The target is a bacterial JAB1/Mov34/MPN/PAD-1 ubiquitin protease.

Target sequence: MIIINQQQIQEIVRHSRDCLPNEGCGLLGGIWAGECKMVKKVYLMRNIDESPEHFSMDAREQFAAVADMRKNGWNLLGNFHSHPATPSRPSLEDVRLAFDPSLSYLILSLLQPDCPVLNSFLICSNDVKKEKMIHSEWVPYG

Starting nanobody, numbered sequentially along the chain: QVQLQESGGGLVQPGGSLRLSCAASGTTYGFILMGWYRQAPGKERELVASILTAILPNYAESVEGRFTISRDNVKNTLYLQMNSLKPEDTAMYYCRDYWDDSWGQGTQVTVSS

Computed backbone of the complex, before any changes:
């Protein structure tokens, strides 16, 4: 399961809205407490594809995020991206690109921009499971 | 700490192909963010390609469309497929694990007629 607080959710939502009509993306850094992932920092990334259906991250920004995680003693916990026009579900390409079944794959749907939907997924080979997401401060988002 | 070993370099004619391999041993943490770099004589080491899970790979403009980075998580091996090779691709090629900040020893690629 993954623990994320209200401020971190707002960073994801605001960044992803600002990227419209393109996908927003970023990385999640933090710590493991047993089987629980605790998000310590959201790394907001520029989508260099500039696409509503695809994303890739600038290599220098990826390197900087990984270096920051190492400096703070954090792990890479997962990534996020937004779907401007589709529900919060992984695409076939998202599943194909997933190499680490321990990582959380967060997908924010902006199909209704005023009612964003954020879900987390675990991907093992072609098997997709919705991961339990715990909000440290509860706020209704739809 | 992860240990990296490159292989697959050699001498090839222009227009030819090579496939580089980078075998990783040690912790699997080292396979989160990986890259291929190259260094030609008298030049600085430059990024050729990088890959992070669930994200499309990055390529240097000079190799885009010709080179493909990939990984095999079962074998803990990173690959660089190099097609349509040109003399300017001649360099020592290194793999890097950003998590451990580890480098391989390198493999020489030489493209000449």

All structures and changes in binding described here are computed, and none has been checked by measurement.

The first step makes one change to the binder, Y29N in CDR1, and the predicted outcome is an improvement. Neither tyrosine nor asparagine makes a stable contact with the target, so the contacts do not explain the gain. This variant becomes the parent sequence.

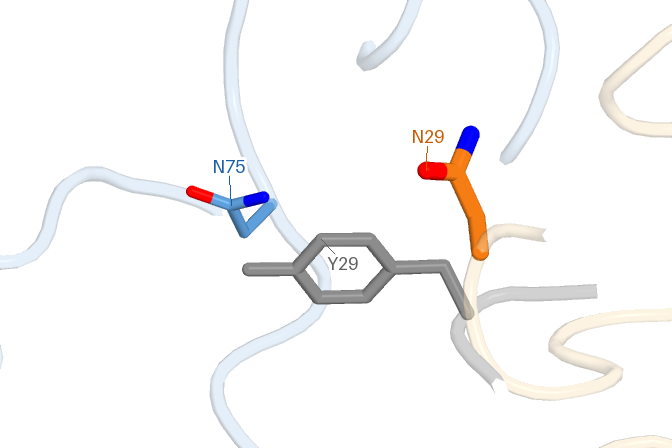
Y29N near target Asn75, with the old side chain in gray, the new one in orange and the target in blue. Each close-up shows one of several predicted models, with close polar atoms joined by dashes; the text counts only contacts that most of the models share.

For the S50T, L52V, Y98F variant, predicted affinity declines sharply. In the parent, binder Ser50 and Tyr98 rest against target Phe63, and binder Leu52 against target Leu27 and Gln62. The variant cannot be placed reliably, so the responsible substitution is unclear, and the parent stays.

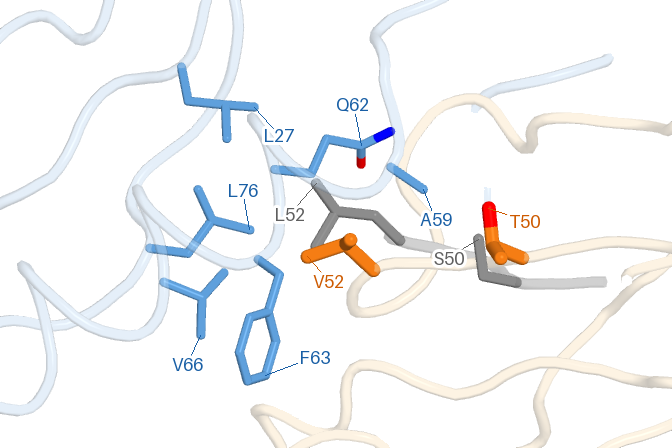
L52V and S50T with target Leu27, Gln62 and Phe63.

With Y98D in CDR3, the binder is predicted to bind much worse. The tyrosine lies against target Phe63, whereas the aspartate variant has no dependable model. Losing the ring contact probably costs more than this version of the interface can make up, and the substitution is dropped.

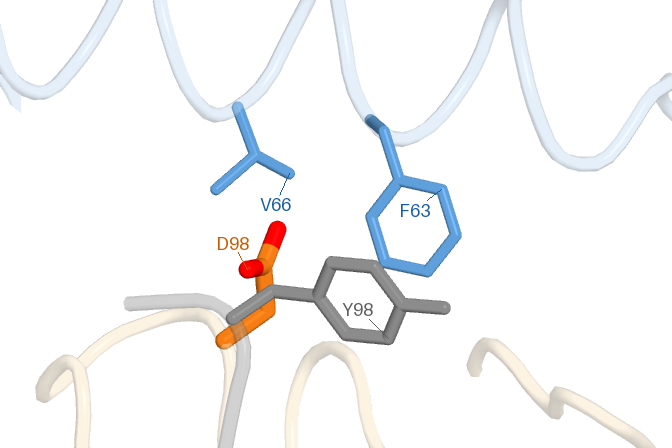
Y98D beside target Phe63 and Val66.

Next come L33R, T53F and N58K, and the computed outcome is a large decline. Binder Leu33 normally meets target Phe63 and Val66, Thr53 meets target Phe99 and Leu103, and Asn58 hydrogen-bonds to target Gln62 and the Met57 backbone. Charge on a nonpolar patch could be costly, but no convincing complex emerges to show it. The parent is kept.

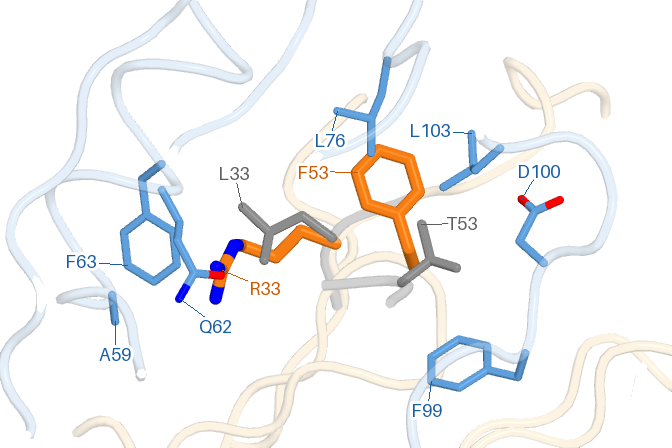
T53F and L33R laid onto the parent's pose, near target Phe63, Phe99 and Leu103.

For L33F, T53V and N58Q at the same positions, predicted affinity again falls steeply. No charge is added, but valine lacks threonine's hydroxyl, and glutamine may be too long for asparagine's hydrogen bonds. The placement is too uncertain to test either idea, and the set is discarded.

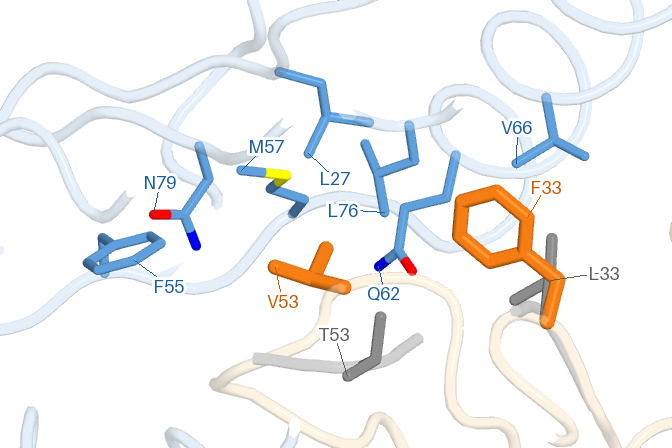
T53V and L33F laid onto the parent's pose, near target Gln62, Val66 and Leu76.

With S50A, T53K and L56F in CDR2, the binder is expected to bind far worse. The original residues touch target Phe63, Phe99 with Leu103, and Ser56 with Leu97, respectively. Two positions gain bulk, but without a trustworthy model the cause stays open. None is retained.

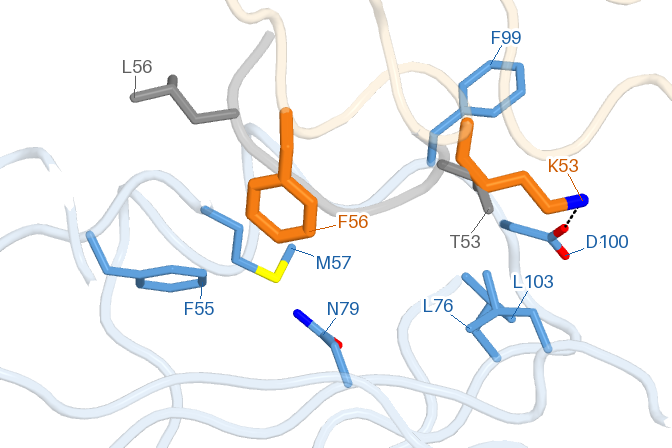
T53K and L56F with target Phe55, Phe99 and Leu103.

The next substitution is I55L, and the predicted outcome is an improvement. Isoleucine contacts target Met57 and Asn79, while leucine contacts Met57 and Phe55, and binder Thr53 slips off target Leu103. Moving the branch point outward seems to suit this hydrophobic spot. Binder Leu55 joins the parent.

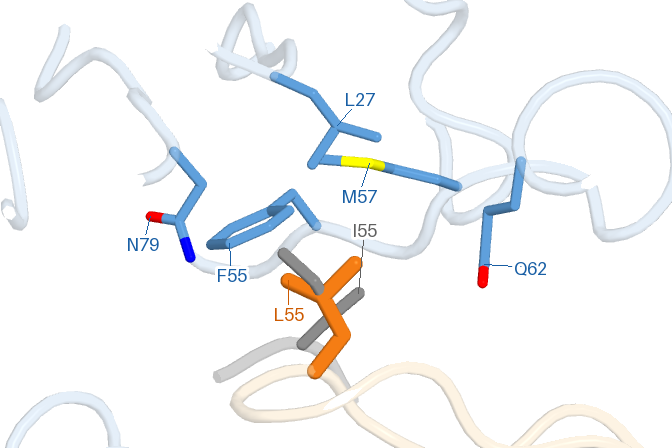
I55L among target Phe55, Met57 and Asn79.

For N58I, Y98L and D100S, computed affinity drops a long way. Isoleucine cannot make the side-chain hydrogen bonds of binder Asn58, leucine replaces the ring against target Phe63, and binder Asp100 only grazes target Arg70 in the parent. No reliable complex is found, and the parent stands.

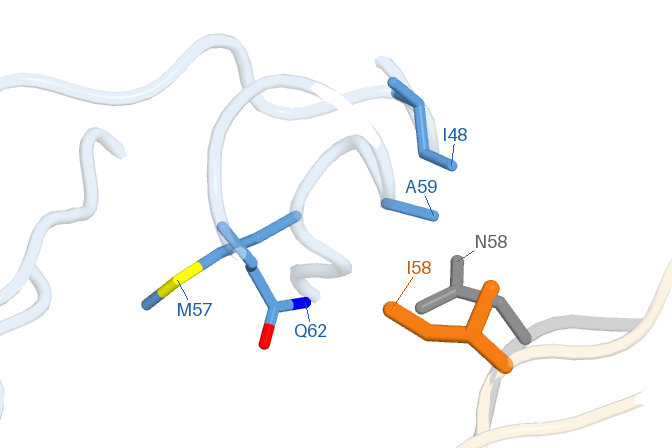
N58I with target Met57, Ala59 and Gln62.

With N29H, L56R and Y98F, the binder is predicted to bind better. Binder Arg56 keeps leucine's contact with target Leu97, adds salt bridges to target Asp49 and Glu93, and both hydrogen-bonds to and lies against target His54. Binder His29 makes no lasting contact, and Phe98 still meets target Phe63. The arginine is the likeliest contributor, although it is not tested alone. All three carry forward.

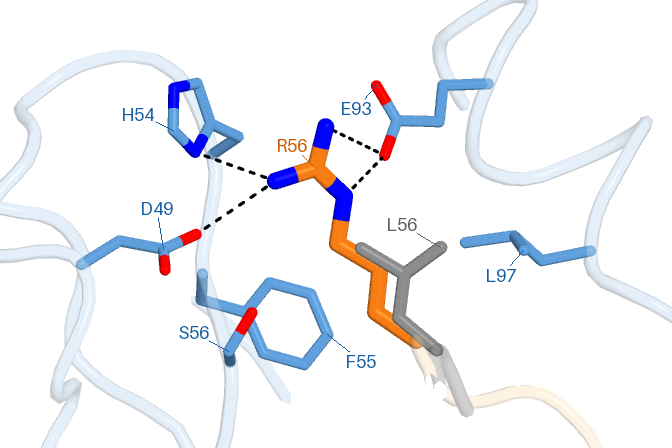
L56R with target Asp49, His54, Glu93 and Leu97.

The binder then receives L52I, L55Y and W99Y, and the predicted result is a large decline. Binder Ile52 trades target Leu27 for Phe63, and binder Tyr55 trades target Met57 for Leu97. Binder Tyr99 gives up tryptophan's packing on target Val66, Met69 and Asn75, hydrogen-bonding instead with Arg70 and the Trp74 backbone. The lost packing may outweigh those bonds, and the parent is unchanged.

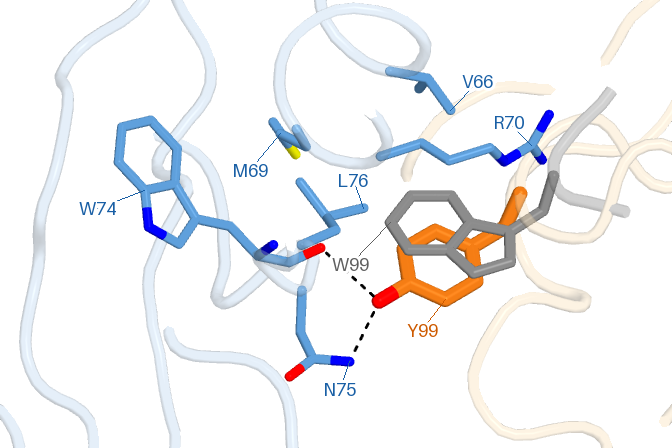
W99Y with target Val66, Met69, Arg70 and Trp74.

For I32V, L52V and L55F, predicted affinity declines heavily. Binder Val32 settles against target Leu76, but Val52 loses target Leu27 and binder Phe55 loses target Met57. Binder Leu47 and Ser50 also leave target Phe63, which suggests that CDR2 sits less snugly. The variant is set aside.

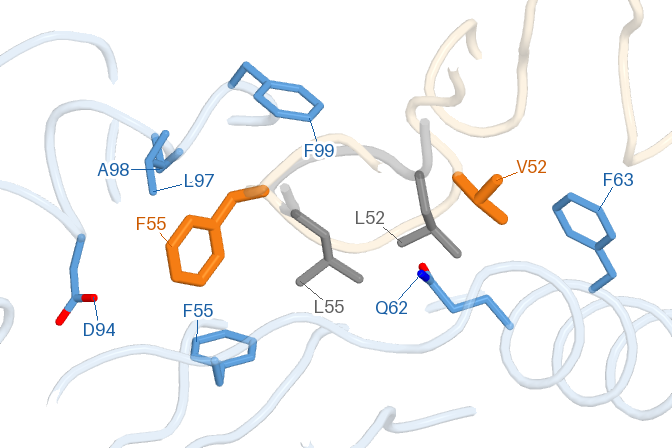
L55F and L52V with target Phe55, Gln62 and Phe63.

With W99Q alone, the binder is expected to bind worse. The indole's packing on target Val66, Met69 and Asn75 disappears, leaving a backbone hydrogen bond to target Arg70, while binder Thr53 gains contact with target Phe99. In this setting glutamine apparently does not repay the lost surface, so tryptophan stays.

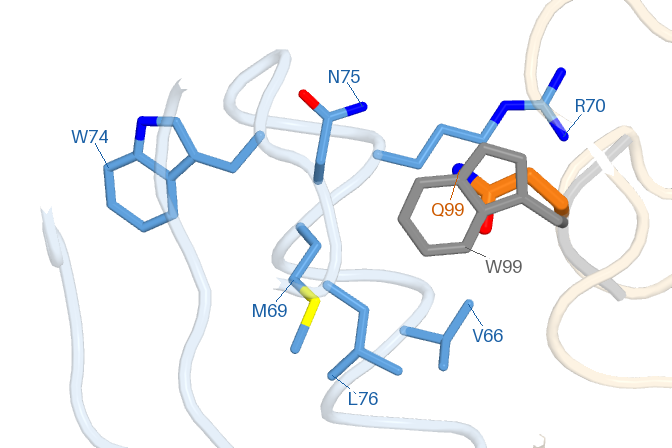
W99Q with target Val66, Met69, Arg70 and Asn75.

The following step makes L33F, R56S and F98W, and the computed outcome is a steep decline. Binder Ser56 only brushes the target, losing the salt bridges to Asp49 and Glu93 and the bond to His54. The larger rings keep their target partners, though binder Ser50 loses target Phe63. The result fits an important role for the arginine without isolating it, and the parent is retained.

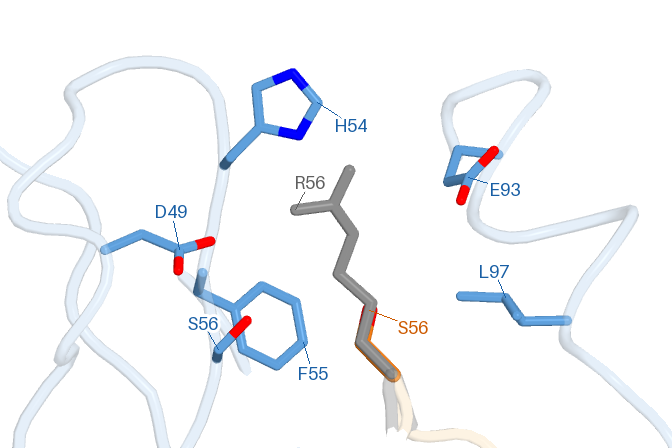
R56S with target Asp49, His54 and Glu93.

For the S50T variant, predicted affinity declines. Serine and threonine both touch target Phe63, so the contacts offer no clear explanation, although the extra methyl may crowd the ring. Binder Ser50 stays.

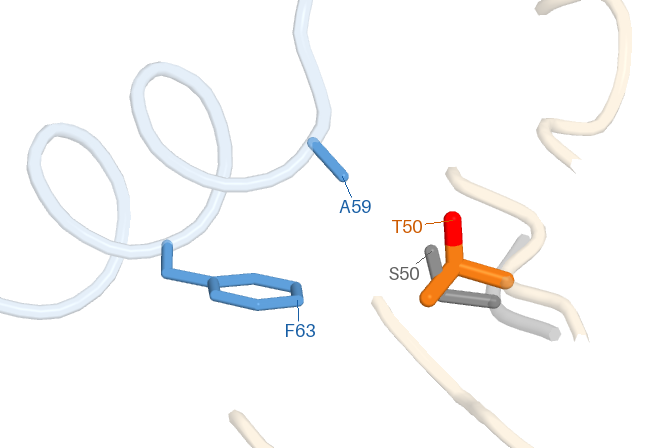
S50T beside target Ala59 and Phe63.

With T53S, W99Q and D100S, the binder is predicted to bind better. Where threonine made only glancing contacts, binder Ser53 lies against target Phe99 and hydrogen-bonds to target Asn79, Tyr105 and the backbones of Phe99 and Asp100. Binder Gln99 now bonds to the backbones of target Trp74 and Leu76, and binder Ser100 just reaches target Arg70. Binder His29 also engages target Trp32. Since W99Q alone was unfavorable, the gain appears to depend on one or both serines. This becomes the parent.

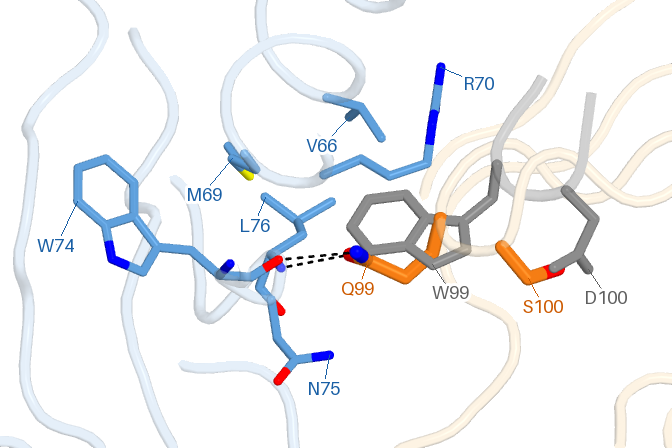
W99Q and D100S with target Arg70, Trp74 and Leu76.

The binder next takes L33M, S53R and S100V, and the predicted outcome is a large decline. Binder Met33 and Val100 keep the contacts of their predecessors. Binder Arg53 pairs with target Asp100 and bonds to Ser102, but the serine's network is gone, as is the contact of binder His29 with target Trp32. A salt bridge seems a poor trade for those close hydrogen bonds, and the set is rejected.

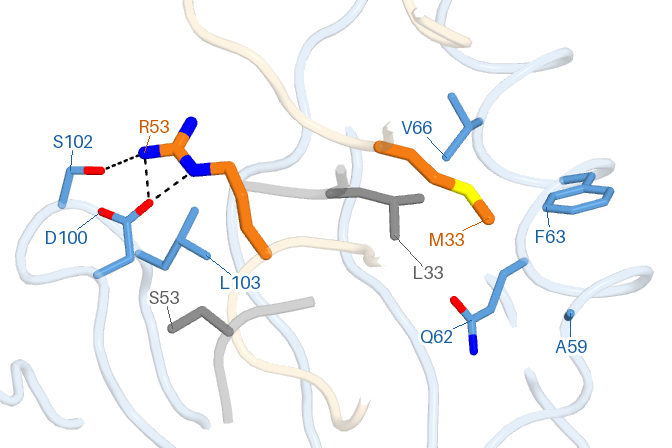
S53R and L33M with target Phe63, Val66, Asp100 and Ser102.

For I32K, A54G and F98D, predicted affinity improves. Binder Lys32 keeps its aliphatic stem against target Leu76 and Leu103, while its tip reaches target Asp100 and Ser102. Binder Gly54 preserves the backbone bond to target Leu97 but loses packing on Ala98 and Tyr105. Binder Asp98 leaves target Phe63 for Val66 and a salt bridge with Arg70. Aspartate here was unfavorable earlier, so its value probably depends on the surrounding sequence. All three enter the parent, with none separately credited.

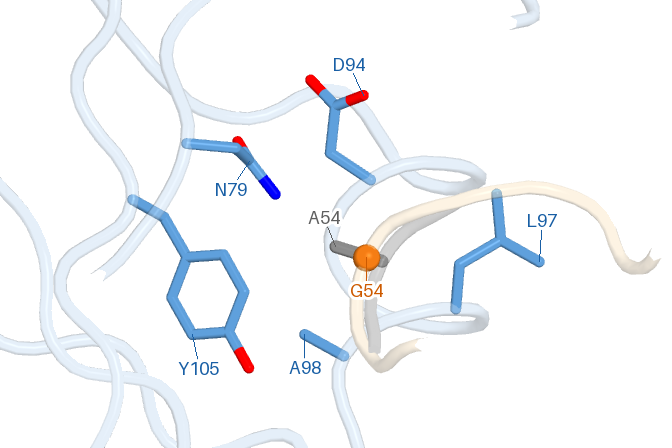
A54G with target Leu97, Ala98 and Tyr105.

With F31L, G54A and Q99R, the binder is expected to bind far worse. Binder Ala54 regains packing on target Ala98 and Tyr105, and position 31 still only skims target Asp100. Binder Arg99, however, loses glutamine's bonds to target Trp74 and Leu76 and brings positive charge near target Arg70, which may explain the drop. The parent holds.

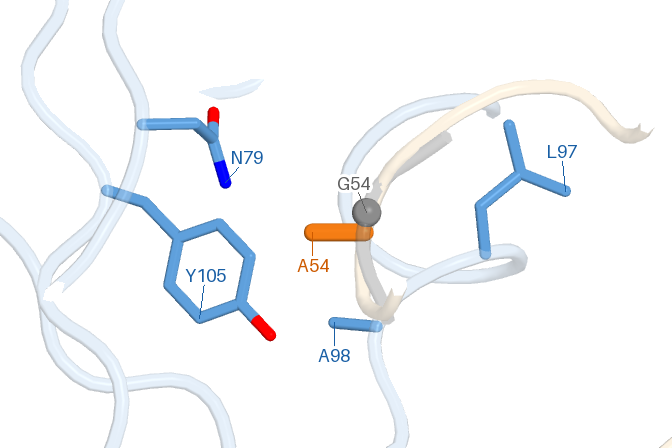
G54A with target Leu97, Ala98 and Tyr105.

The best design overall is the parent formed by I32K, A54G and F98D. Relative to the start it carries Y29H, I32K, T53S, A54G, I55L, L56R, Y98D, W99Q and D100S, and it is predicted to bind far better, with a confidently modelled interface.

Final sequence: QVQLQESGGGLVQPGGSLRLSCAASGTTHGFKLMGWYRQAPGKERELVASILSGLRPNYAESVEGRFTISRDNVKNTLYLQMNSLKPEDTAMYYCRDDQSDSWGQGTQVTVSS

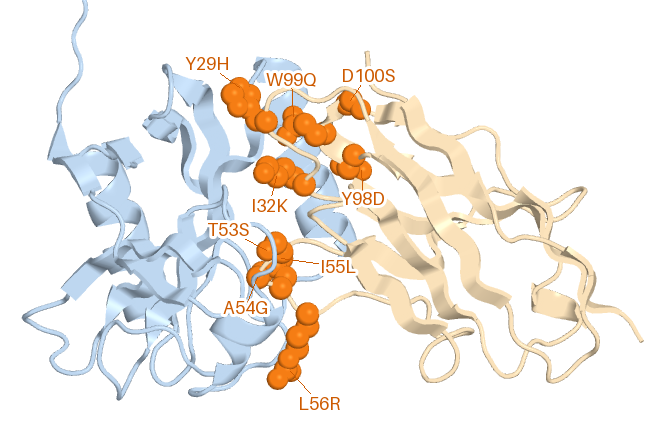
The final complex, with the target pale blue, the binder pale orange and side chains that differ from the start as orange spheres.

The predictions favor a binder that covers the target's hydrophobic patches with modest side chains. Binder Leu33, Leu47 and Ser50 surround target Phe63, Leu52 meets target Leu76, and Leu55 fits target Phe55 and Met57. CDR2 also supplies close hydrogen bonds, from Ser53 to the target's Phe99–Asp100 backbone and Tyr105, from the Gly54 backbone to target Leu97, and from Asn58 to target Met57 and Gln62.

Around this core, the models favor complementary charges: binder Arg56 for target Asp49 and Glu93, Lys32 for target Asp100, and Asp98 for target Arg70. Binder Asp98 and Gln99 are favored only alongside other substitutions, as each lowered predicted affinity when tried alone. The predictions argue against threonine at binder position 50 and, less directly because these changes came in groups, against bulk at 53, rings at 33 or 55, β-branching at 52, arginine at 99, and giving up Arg56 or Asn58.